Researcher: The target is the ribonuclease VapC from Chitinophagaceae, and the binder is a nanobody, numbered sequentially along its chain.

Target sequence: MSGSKFLADTNILLYILDANEAVRPFLEDELYVSEISVIELLGLKGITQKQSAIRQALLDTCTIVYLNEAIRSLAISMKQQKVIKVPDAIIAASALQMGLPLLTADKGFKKIQQLPLLLIEP

Starting nanobody: QVQLVESGGGLVQTGDSLRLSCAASGRTSSILLMGWFRQAPGKERELVAAISRSGRYIYYADFAKGRFTISRDNAKNMLYLRMSSLKPEDTAVYYCAAVVLSKDGGGLNDFKYWGQGTQVTVSS

Computed backbone of the complex, before any changes:
């Protein structure tokens, strides 16, 4: 059966790589990720070629959400209304634009009331 | 569980081509990444090439670029390495390896499943 769909932040991907128990229920679900998370996951200083290959293979199983005009407008609005950093604003805006719950361990996203959250405790 | 079995190794001359095959069985739908590694005597095992499940991501080590081609056939659960323009320094045991996404497995930080290896010997 097809699983649920979520937008995951970067730390969720790191938990998957580390086999963290908190993310195990979601391993068969369809994961969306912002291109911000692609940059953060692959942009590791000193990354080995084996690490890069594995991280690229994980991202290959995800749907990448690219920044576009609609996501940018939502992220701008969030920054105007809330104390939020640009990467988090883009991640939250991506989830809203796609109509997906945000899968995260960061309780700071609770301040975005229209954003459905799936909070995990790693 | 995933089982990997290599074949296609042998003795060839400098300049020859050779195709290695790896048959995957078991829970093959869980394979995220497959790769070829090699280990020459007295050296560390090194990644030669890797390919993701969809085939959209492919990696080649610098020594392999332009000479080796990795491919996979998901319907047959086969991984291939076509090696051309072989040199004596390509002499090694070649291993098929896989990274598996599993609810009960360890993390994805390394290749966890390995074949027994196939010897490639390139003579002058």
């Amino acid at each position: 059966m097809s699983g649920s769909k979520f937008l995951a932040d970067t730390n969720i991907l790191l938990y998957i790589l580390d086999a963290n128990e908190a993310v195990r229920p979601f391993l068969e679900d369809e994961l969306y990720v912002s291109e911000i998370s692609v940059i953060e996951l692959l942009g590791l200083k000193g990354i080995t070629q084996k690490q890069s290959a594995i991280r690229q293979a994980l991202l290959d199983t995800c749907t990448i959400v690219y920044l576009n005009e609609a996501i940018r407008s939502l992220a701008i609005s969030m920054k105007q209304q809330k104390v939020i950093k640009v990467p988090d604003a883009i991640i939250a805006a991506s989830a809203l634009q796609m109509g997906l719950p945000l899968l995260t361990a960061d309780k700071g996203f609770k301040k975005i009331q229209q954003l459905p959250l799936l909070l995990i405790e790693p | 569980q995933v089982q990997l079995v290599e074949s296609g190794g042998g003795l060839v001359q400098t300049g020859d081509s050779l195709r290695l095959s790896c048959a995957a069985s078991g829970r093959t739908s869980s394979i995220l990444l497959m790769g070829w590694f090699r280990q020459a005597p007295g050296k560390e095992r090194e990644l030669v090439a890797a390919i993701s499940r969809s085939g959209r991501y492919i990696y080649y080590a610098d020594f392999a670029k332009g000479r080796f081609t990795i491919s996979r056939d998901n319907a047959k659960n086969m991984l291939y390495l076509r090696m051309s323009s072989l040199k004596p320094e390509d002499t090694a045991v070649y291993y098929c390896a896989a990274v598996v996404l599993s609810k009960d497995g360890g993390g994805l930080n390394d290749f966890k499943y390995w074949g027994q290896g196939t010897q490639v010997t390139v003579s002058s």

Where does it sit?

Modeller: On a mostly helical surface. CDR1 and CDR2 lie along the target helix running from Gln49 to Thr61, while CDR3 reaches target Leu17, Arg24 and Lys50. All structures and outcomes here come from computation, not experiment. Each candidate is built on the best design so far, the incumbent, and compared with it.

Researcher: Take Ser52→Gln/Gly107→Ser/Leu108→Asp. Ser52 in CDR2 hydrogen-bonds to target Asp60. In CDR3, Gly107 grazes the target, and Leu108 rests on target Leu17 with a hydrogen bond between their backbones.

Modeller: This candidate ranks far lower, with no reliable placement on the target. Glutamine may crowd the serine's space, and aspartate brings charge to a hydrophobic contact, but the effects cannot be separated.

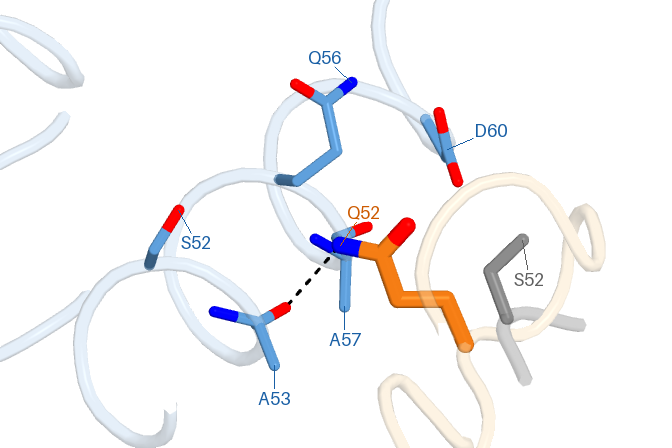
Ser52→Gln near target Ala57 and Asp60, with the old side chain gray, the new one orange and target residues blue. Each close-up shows one of several predicted models, with close polar atoms joined by dashes; the text counts only contacts that most of the models share.

Researcher: What about Lys103→Ile/Asn109→Ile/Phe111→Lys in CDR3? Lys103 forms a salt bridge with target Glu28, Asn109 hydrogen-bonds to target Leu17 and Asp18, and Phe111 lies against target Lys50.

Modeller: It is predicted to bind far worse, and no dependable pose emerges. One plausible cause is repulsion between the new lysine and target Lys50.

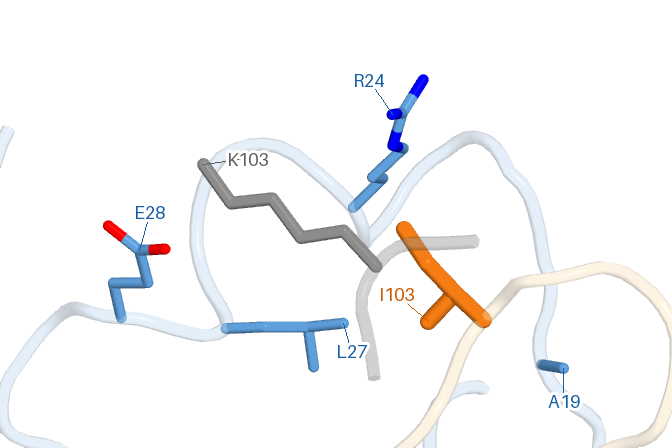
Lys103→Ile with target Ala19, Arg24, Leu27 and Glu28.

Researcher: And Tyr57→Trp/Tyr59→Phe in CDR2? Tyr57 covers target Ala53 and Gln56, and Tyr59 hydrogen-bonds to target Gln49.

Modeller: The modelled interface deteriorates sharply. Both rings shift along the target helix, Trp57 to Gln56 and Asp60, Phe59 to Ala53 and Gln56. Tryptophan's bulk, the missing hydroxyl or their combination could be responsible.

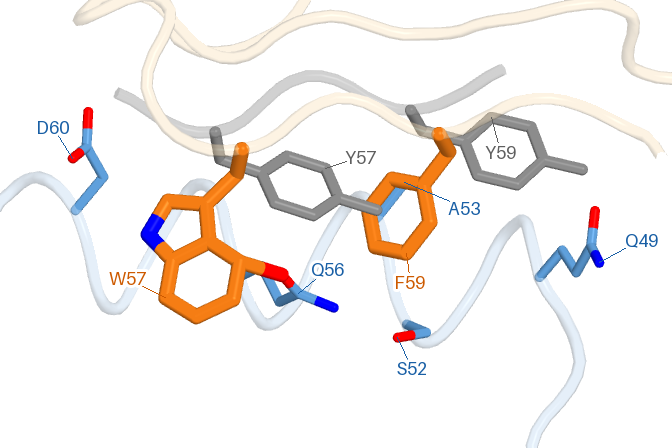
Tyr57→Trp/Tyr59→Phe beside target Gln49, Ala53, Gln56 and Asp60.

Researcher: Consider Gly106→Ala/Asn109→Thr/Asp110→Val in CDR3. Gly106 skims target Ala19, Asn109 has its hydrogen bonds, and Asp110 pairs with target Lys50.

Modeller: By the model, it is much less likely to bind. All the new residues make only faint contact, although binder Leu108 gains target Ile16. Losing the salt bridge together with the hydrogen bonds, with little in return, probably explains it.

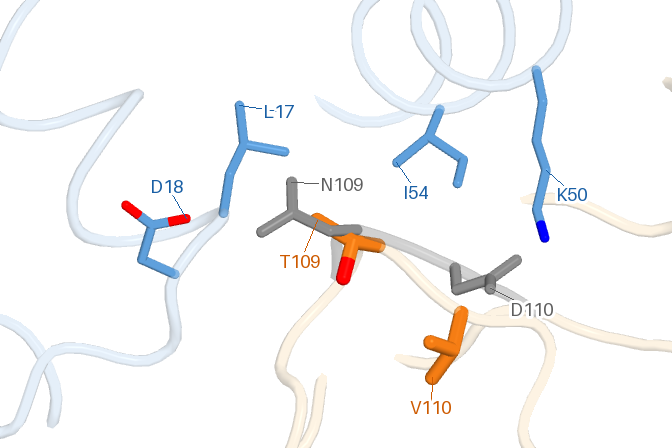
Asn109→Thr/Asp110→Val among target Leu17, Asp18, Lys50 and Ile54.

Researcher: How does Arg56→Ile fare? This CDR2 arginine forms a salt bridge with target Asp60 and hydrogen-bonds to its backbone.

Modeller: The substitution is predicted to destabilize the complex. Isoleucine hardly reaches Asp60 and has neither the charge nor the side-chain donors to engage it, which suggests that the arginine's polar contacts matter.

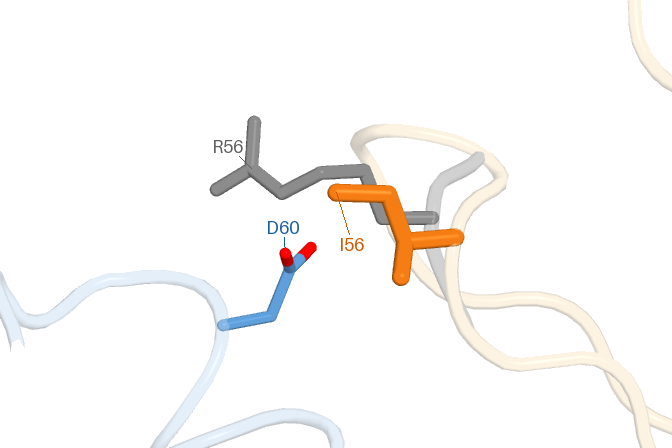
Arg56→Ile next to target Asp60.

Researcher: Then Lys103→Ile/Gly107→Ile? Besides pairing with target Glu28, Lys103 makes a backbone hydrogen bond to target Arg24. Gly107 lightly touches target Leu17 through Ala19.

Modeller: It ranks about level, so the incumbent stays. Ile103 settles against target Ala19, Glu21, Arg24 and Leu27, Ile107 remains peripheral, and binder Asn109 loses its hydrogen bonds. New packing may offset the lost polar contacts.

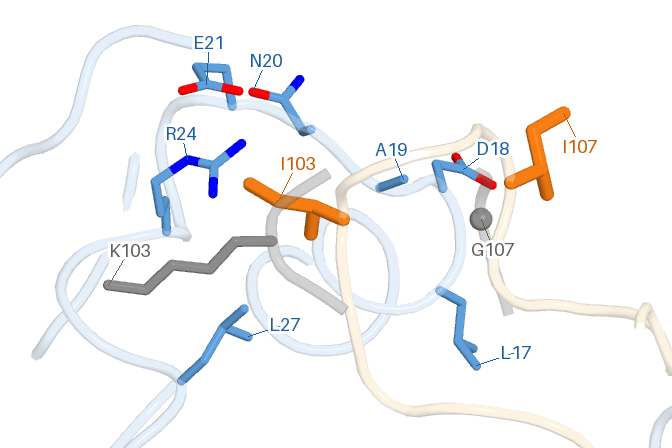
Lys103→Ile/Gly107→Ile with target Leu17, Ala19, Glu21, Arg24 and Leu27.

Researcher: What of Leu33→Glu/Tyr59→Arg/Leu108→Phe? Leu33 in CDR1 sits on target Ala53, Ile54 and Ala57, Tyr59 meets target Gln49, and Leu108 meets target Leu17.

Modeller: Predicted binding is far worse, and the model cannot place the nanobody with confidence. Burying glutamate against that nonpolar helix face would be costly, though the other substitutions may contribute.

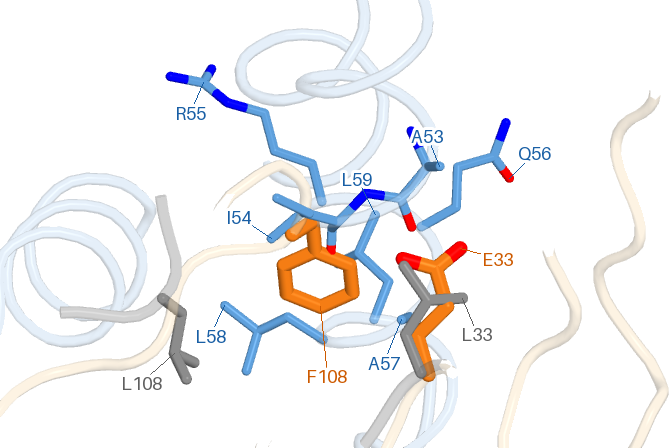
Leu33→Glu/Leu108→Phe, overlaid on the earlier pose, near target Ala53, Ile54, Ala57 and Leu58.

Researcher: Take Ser54→Ala/Lys103→Tyr. Ser54 in CDR2 hydrogen-bonds to target Asp60 through backbone and side chain, and Lys103 contacts target Arg24 and Glu28.

Modeller: The ranking is essentially unchanged. Ala54 only brushes Asp60, while Tyr103 spreads over target Ala19, Asn20, Glu21, Arg24 and Leu27. A loss and a gain may cancel, or both may be small.

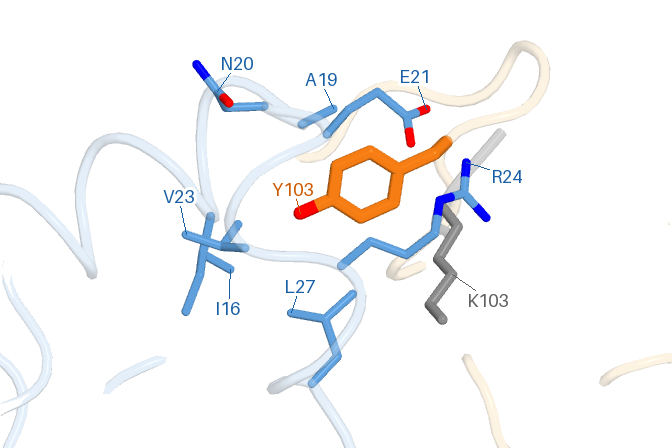
Lys103→Tyr with target Ala19, Asn20, Glu21, Arg24 and Leu27.

Researcher: And Lys103→Glu alone, reversing the charge that pairs with target Glu28?

Modeller: It is predicted to bind about as well as the incumbent. Glu103 keeps no consistent contact with the target, so the original salt bridge apparently adds little, as is common for ion pairs exposed to water.

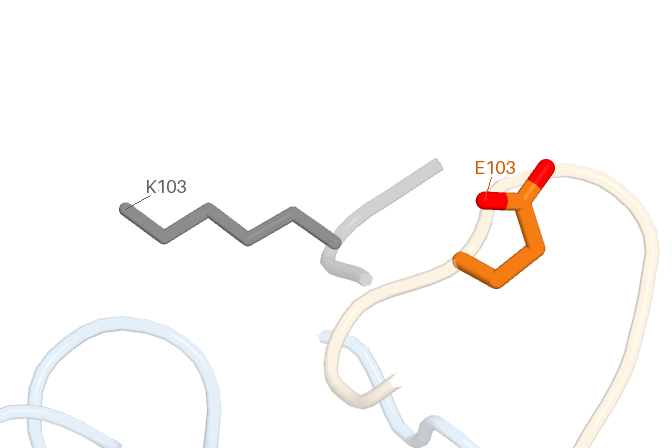
Lys103→Glu, with no target residue close enough to be drawn.

Researcher: What about Tyr57→Phe/Lys103→Trp? Tyr57 lies on target Ala53 and Gln56, and Lys103 on target Arg24 and Glu28.

Modeller: This ranks higher and becomes the incumbent. Phe57 keeps the tyrosine's contacts, and Trp103 covers target Ala19, Glu21, Val23, Arg24 and Leu27. Binder Leu108 gains target Ile16, while binder Ser54 loses its backbone hydrogen bond. The broad indole plausibly buries nonpolar surface, including the stems of the charged residues. But isoleucine and tyrosine reach the same patch in candidates showing no net gain, and Phe57 may share the credit.

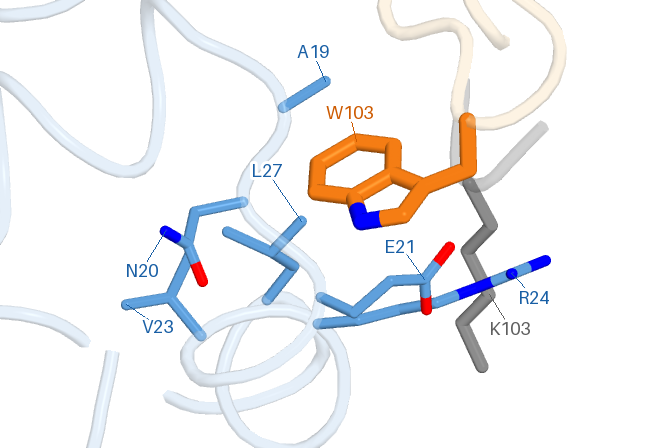
Lys103→Trp against target Ala19, Glu21, Val23, Arg24 and Leu27.

Researcher: From there, Ser52→Trp/Phe57→Gln? Ser52 contacts target Ala57 and Asp60, and Phe57 contacts target Ala53 and Gln56.

Modeller: The complex is predicted to be strongly destabilized. Trp52 stretches along the helix and Gln57 hydrogen-bonds to target Asp60, but binder Ser54 and Arg56 lose hydrogen bonds to that aspartate, and binder Leu32 leaves target Leu58. The large ring probably disrupts the close fit of CDR2.

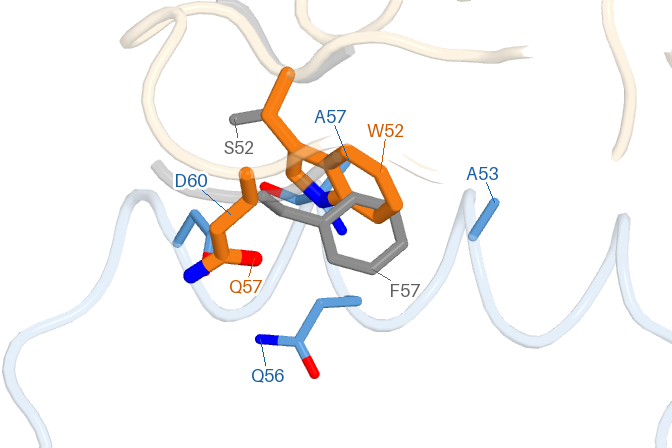
Ser52→Trp/Phe57→Gln with target Ala53, Gln56, Ala57 and Asp60.

Researcher: How about Arg53→Trp in CDR2? The arginine only skims target Thr61.

Modeller: The modelled interface is much the same. Trp53 finds no lasting contact, presumably because this side chain points away from the target, where extra hydrophobic area achieves little.

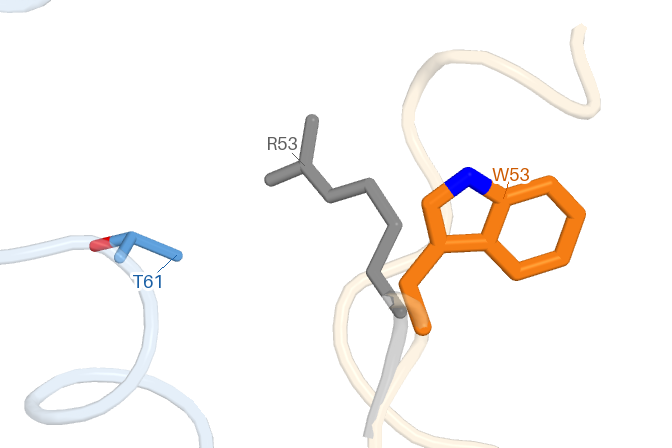
Arg53→Trp near target Thr61.

Researcher: And Leu32→Tyr in CDR1? The leucine rests on target Ala57 and Leu58.

Modeller: It is predicted to bind better and is carried forward. Tyr32 keeps both contacts and extends to target Thr61. Binder Ser54 regains its backbone hydrogen bond, and binder Leu101 meets target Ile16 and Ala19, though binder Leu108 and Asn109 lose some packing. This substitution stands alone, so the gain is its own, likely because the longer, flat side chain covers more of the helix.

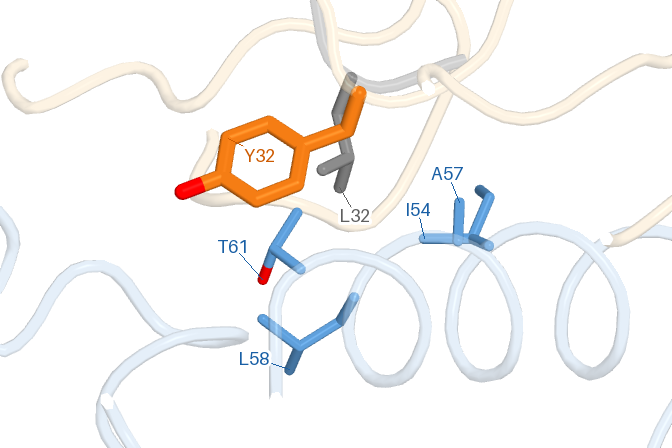
Leu32→Tyr beside target Ile54, Ala57, Leu58 and Thr61.

Researcher: Consider Leu33→Ala/Tyr59→Leu. Leu33 covers target Ala53, Ile54 and Ala57, and Tyr59 hydrogen-bonds to target Gln49.

Modeller: That candidate ranks lower. Ala33 scarcely touches target Ala57, and Leu59 lies against Gln49 without the hydrogen bond. Binder Leu47 also reaches Gln49, and binder Phe57 slides from target Ala53 toward Asp60. Shrinking both side chains may leave the helix too thinly covered.

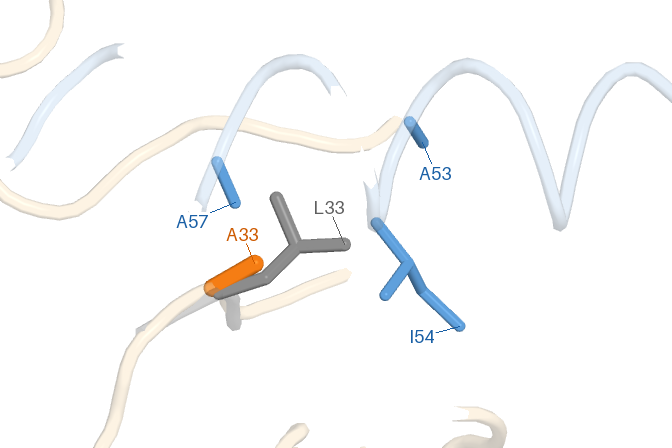
Leu33→Ala with target Ala53, Ile54 and Ala57.

Researcher: What about Leu33→Ala/Leu108→Asn/Asn109→Leu? Leu33 has those same contacts. Leu108 touches target Leu17 and Leu58, with a backbone hydrogen bond to Leu17, and Asn109 also bonds to Leu17's backbone.

Modeller: The modelled interface improves, making this the incumbent. Ala33 and Asn108 make only light contact. Leu109 takes over the backbone hydrogen bond and nestles among target Leu17, Ile54 and Leu58. Binder Arg53 and Arg56 gain hydrogen bonds around target Asp60, while binder Ser52, Phe57 and Val99 give up some packing. Leucine seems well placed in that hydrophobic cluster, and Ala33 might make room for it, but no substitution is isolated.

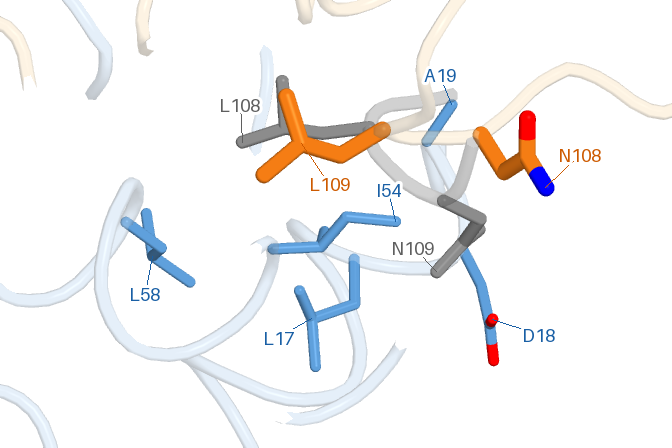
Leu108→Asn/Asn109→Leu among target Leu17, Asp18, Ala19, Ile54 and Leu58.

Researcher: Take Ser54→Asp/Phe111→Val. Ser54 hydrogen-bonds to target Asp60, and Phe111 now lies on target Lys50 and Ile54.

Modeller: Binding becomes far less likely by the model, which finds no trustworthy pose. Aspartate would face another negative charge, and valine would cover less than the ring does. Either could be the cause.

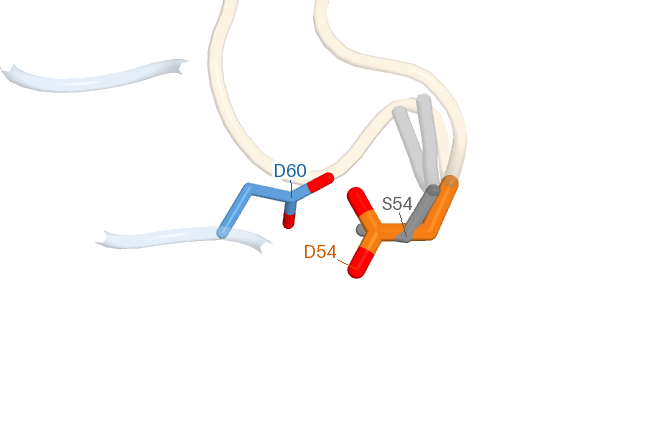
Ser54→Asp, overlaid on the earlier pose, beside target Asp60.

Researcher: And Tyr59→Phe alone? In the incumbent, Tyr59 leans on target Gln49 without a hydrogen bond.

Modeller: It ranks neither higher nor lower. Phe59 keeps the contact, so the hydroxyl appears dispensable here. That casts suspicion on Trp57 in the earlier pairing, although the surrounding design differs.

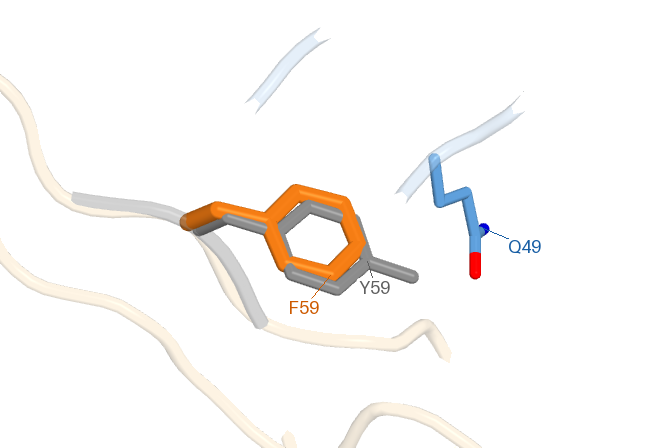
Tyr59→Phe next to target Gln49.

Researcher: What does Phe57→Leu do? The ring now touches target Gln56, Leu59 and Asp60.

Modeller: Predicted binding hardly changes, and the incumbent stays. Leu57 has no stable contact, but binder Ile58 moves onto target Ala53, Gln56 and Ala57, while binder Arg53 and Arg56 lose hydrogen bonds. The neighbour's packing may compensate, though the contacts do not fully explain the tie.

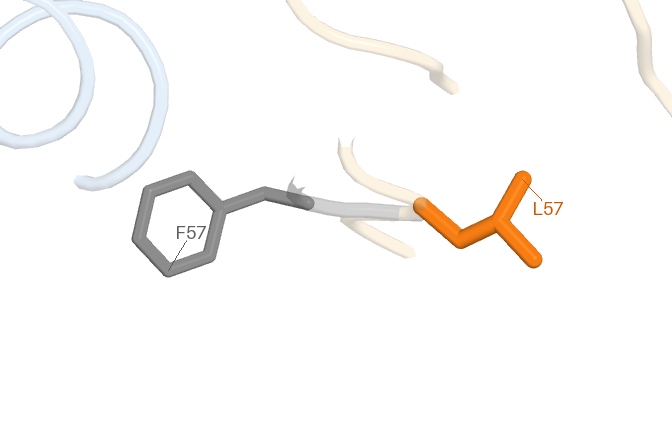
Phe57→Leu, with no target residue close enough to be drawn.

Researcher: Which design is best overall?

Modeller: The one carrying Leu32→Tyr/Leu33→Ala/Tyr57→Phe/Lys103→Trp/Leu108→Asn/Asn109→Leu. It ranks far higher than the start, and its predicted interface is confident.

Final sequence: QVQLVESGGGLVQTGDSLRLSCAASGRTSSIYAMGWFRQAPGKERELVAAISRSGRFIYYADFAKGRFTISRDNAKNMLYLRMSSLKPEDTAVYYCAAVVLSWDGGGNLDFKYWGQGTQVTVSS

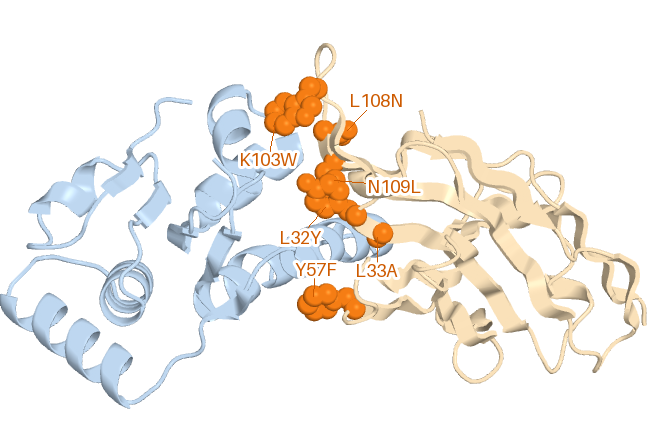
The final complex, with the target pale blue, the binder pale orange and side chains that differ from the start as orange spheres.

Researcher: So what does this target want from a binder?

Modeller: The predictions favor hydrophobic coverage flanked by polar anchors. On the binder, that means tyrosine at 32 over target Ala57, Leu58 and Thr61, leucine at 109 against target Leu17, Ile54 and Leu58, and tryptophan at 103 over target Ala19, Arg24 and Leu27. Of these, only the tyrosine's benefit is shown in isolation.

Target Asp60 is best served by small hydrogen-bond donors, binder Ser52 and Ser54, together with the positive Arg56. Target Lys50 is met by binder Asp110 and Phe111, and every candidate altering either ranks far lower, though always alongside other substitutions. Binder position 53 tolerates tryptophan, 57 leucine and 59 phenylalanine, without predicted gain.

The predictions argue against bulk at binder position 52, removing Arg56, placing like charges opposite target Asp60 or Lys50, and putting acidic side chains against the target's nonpolar surface.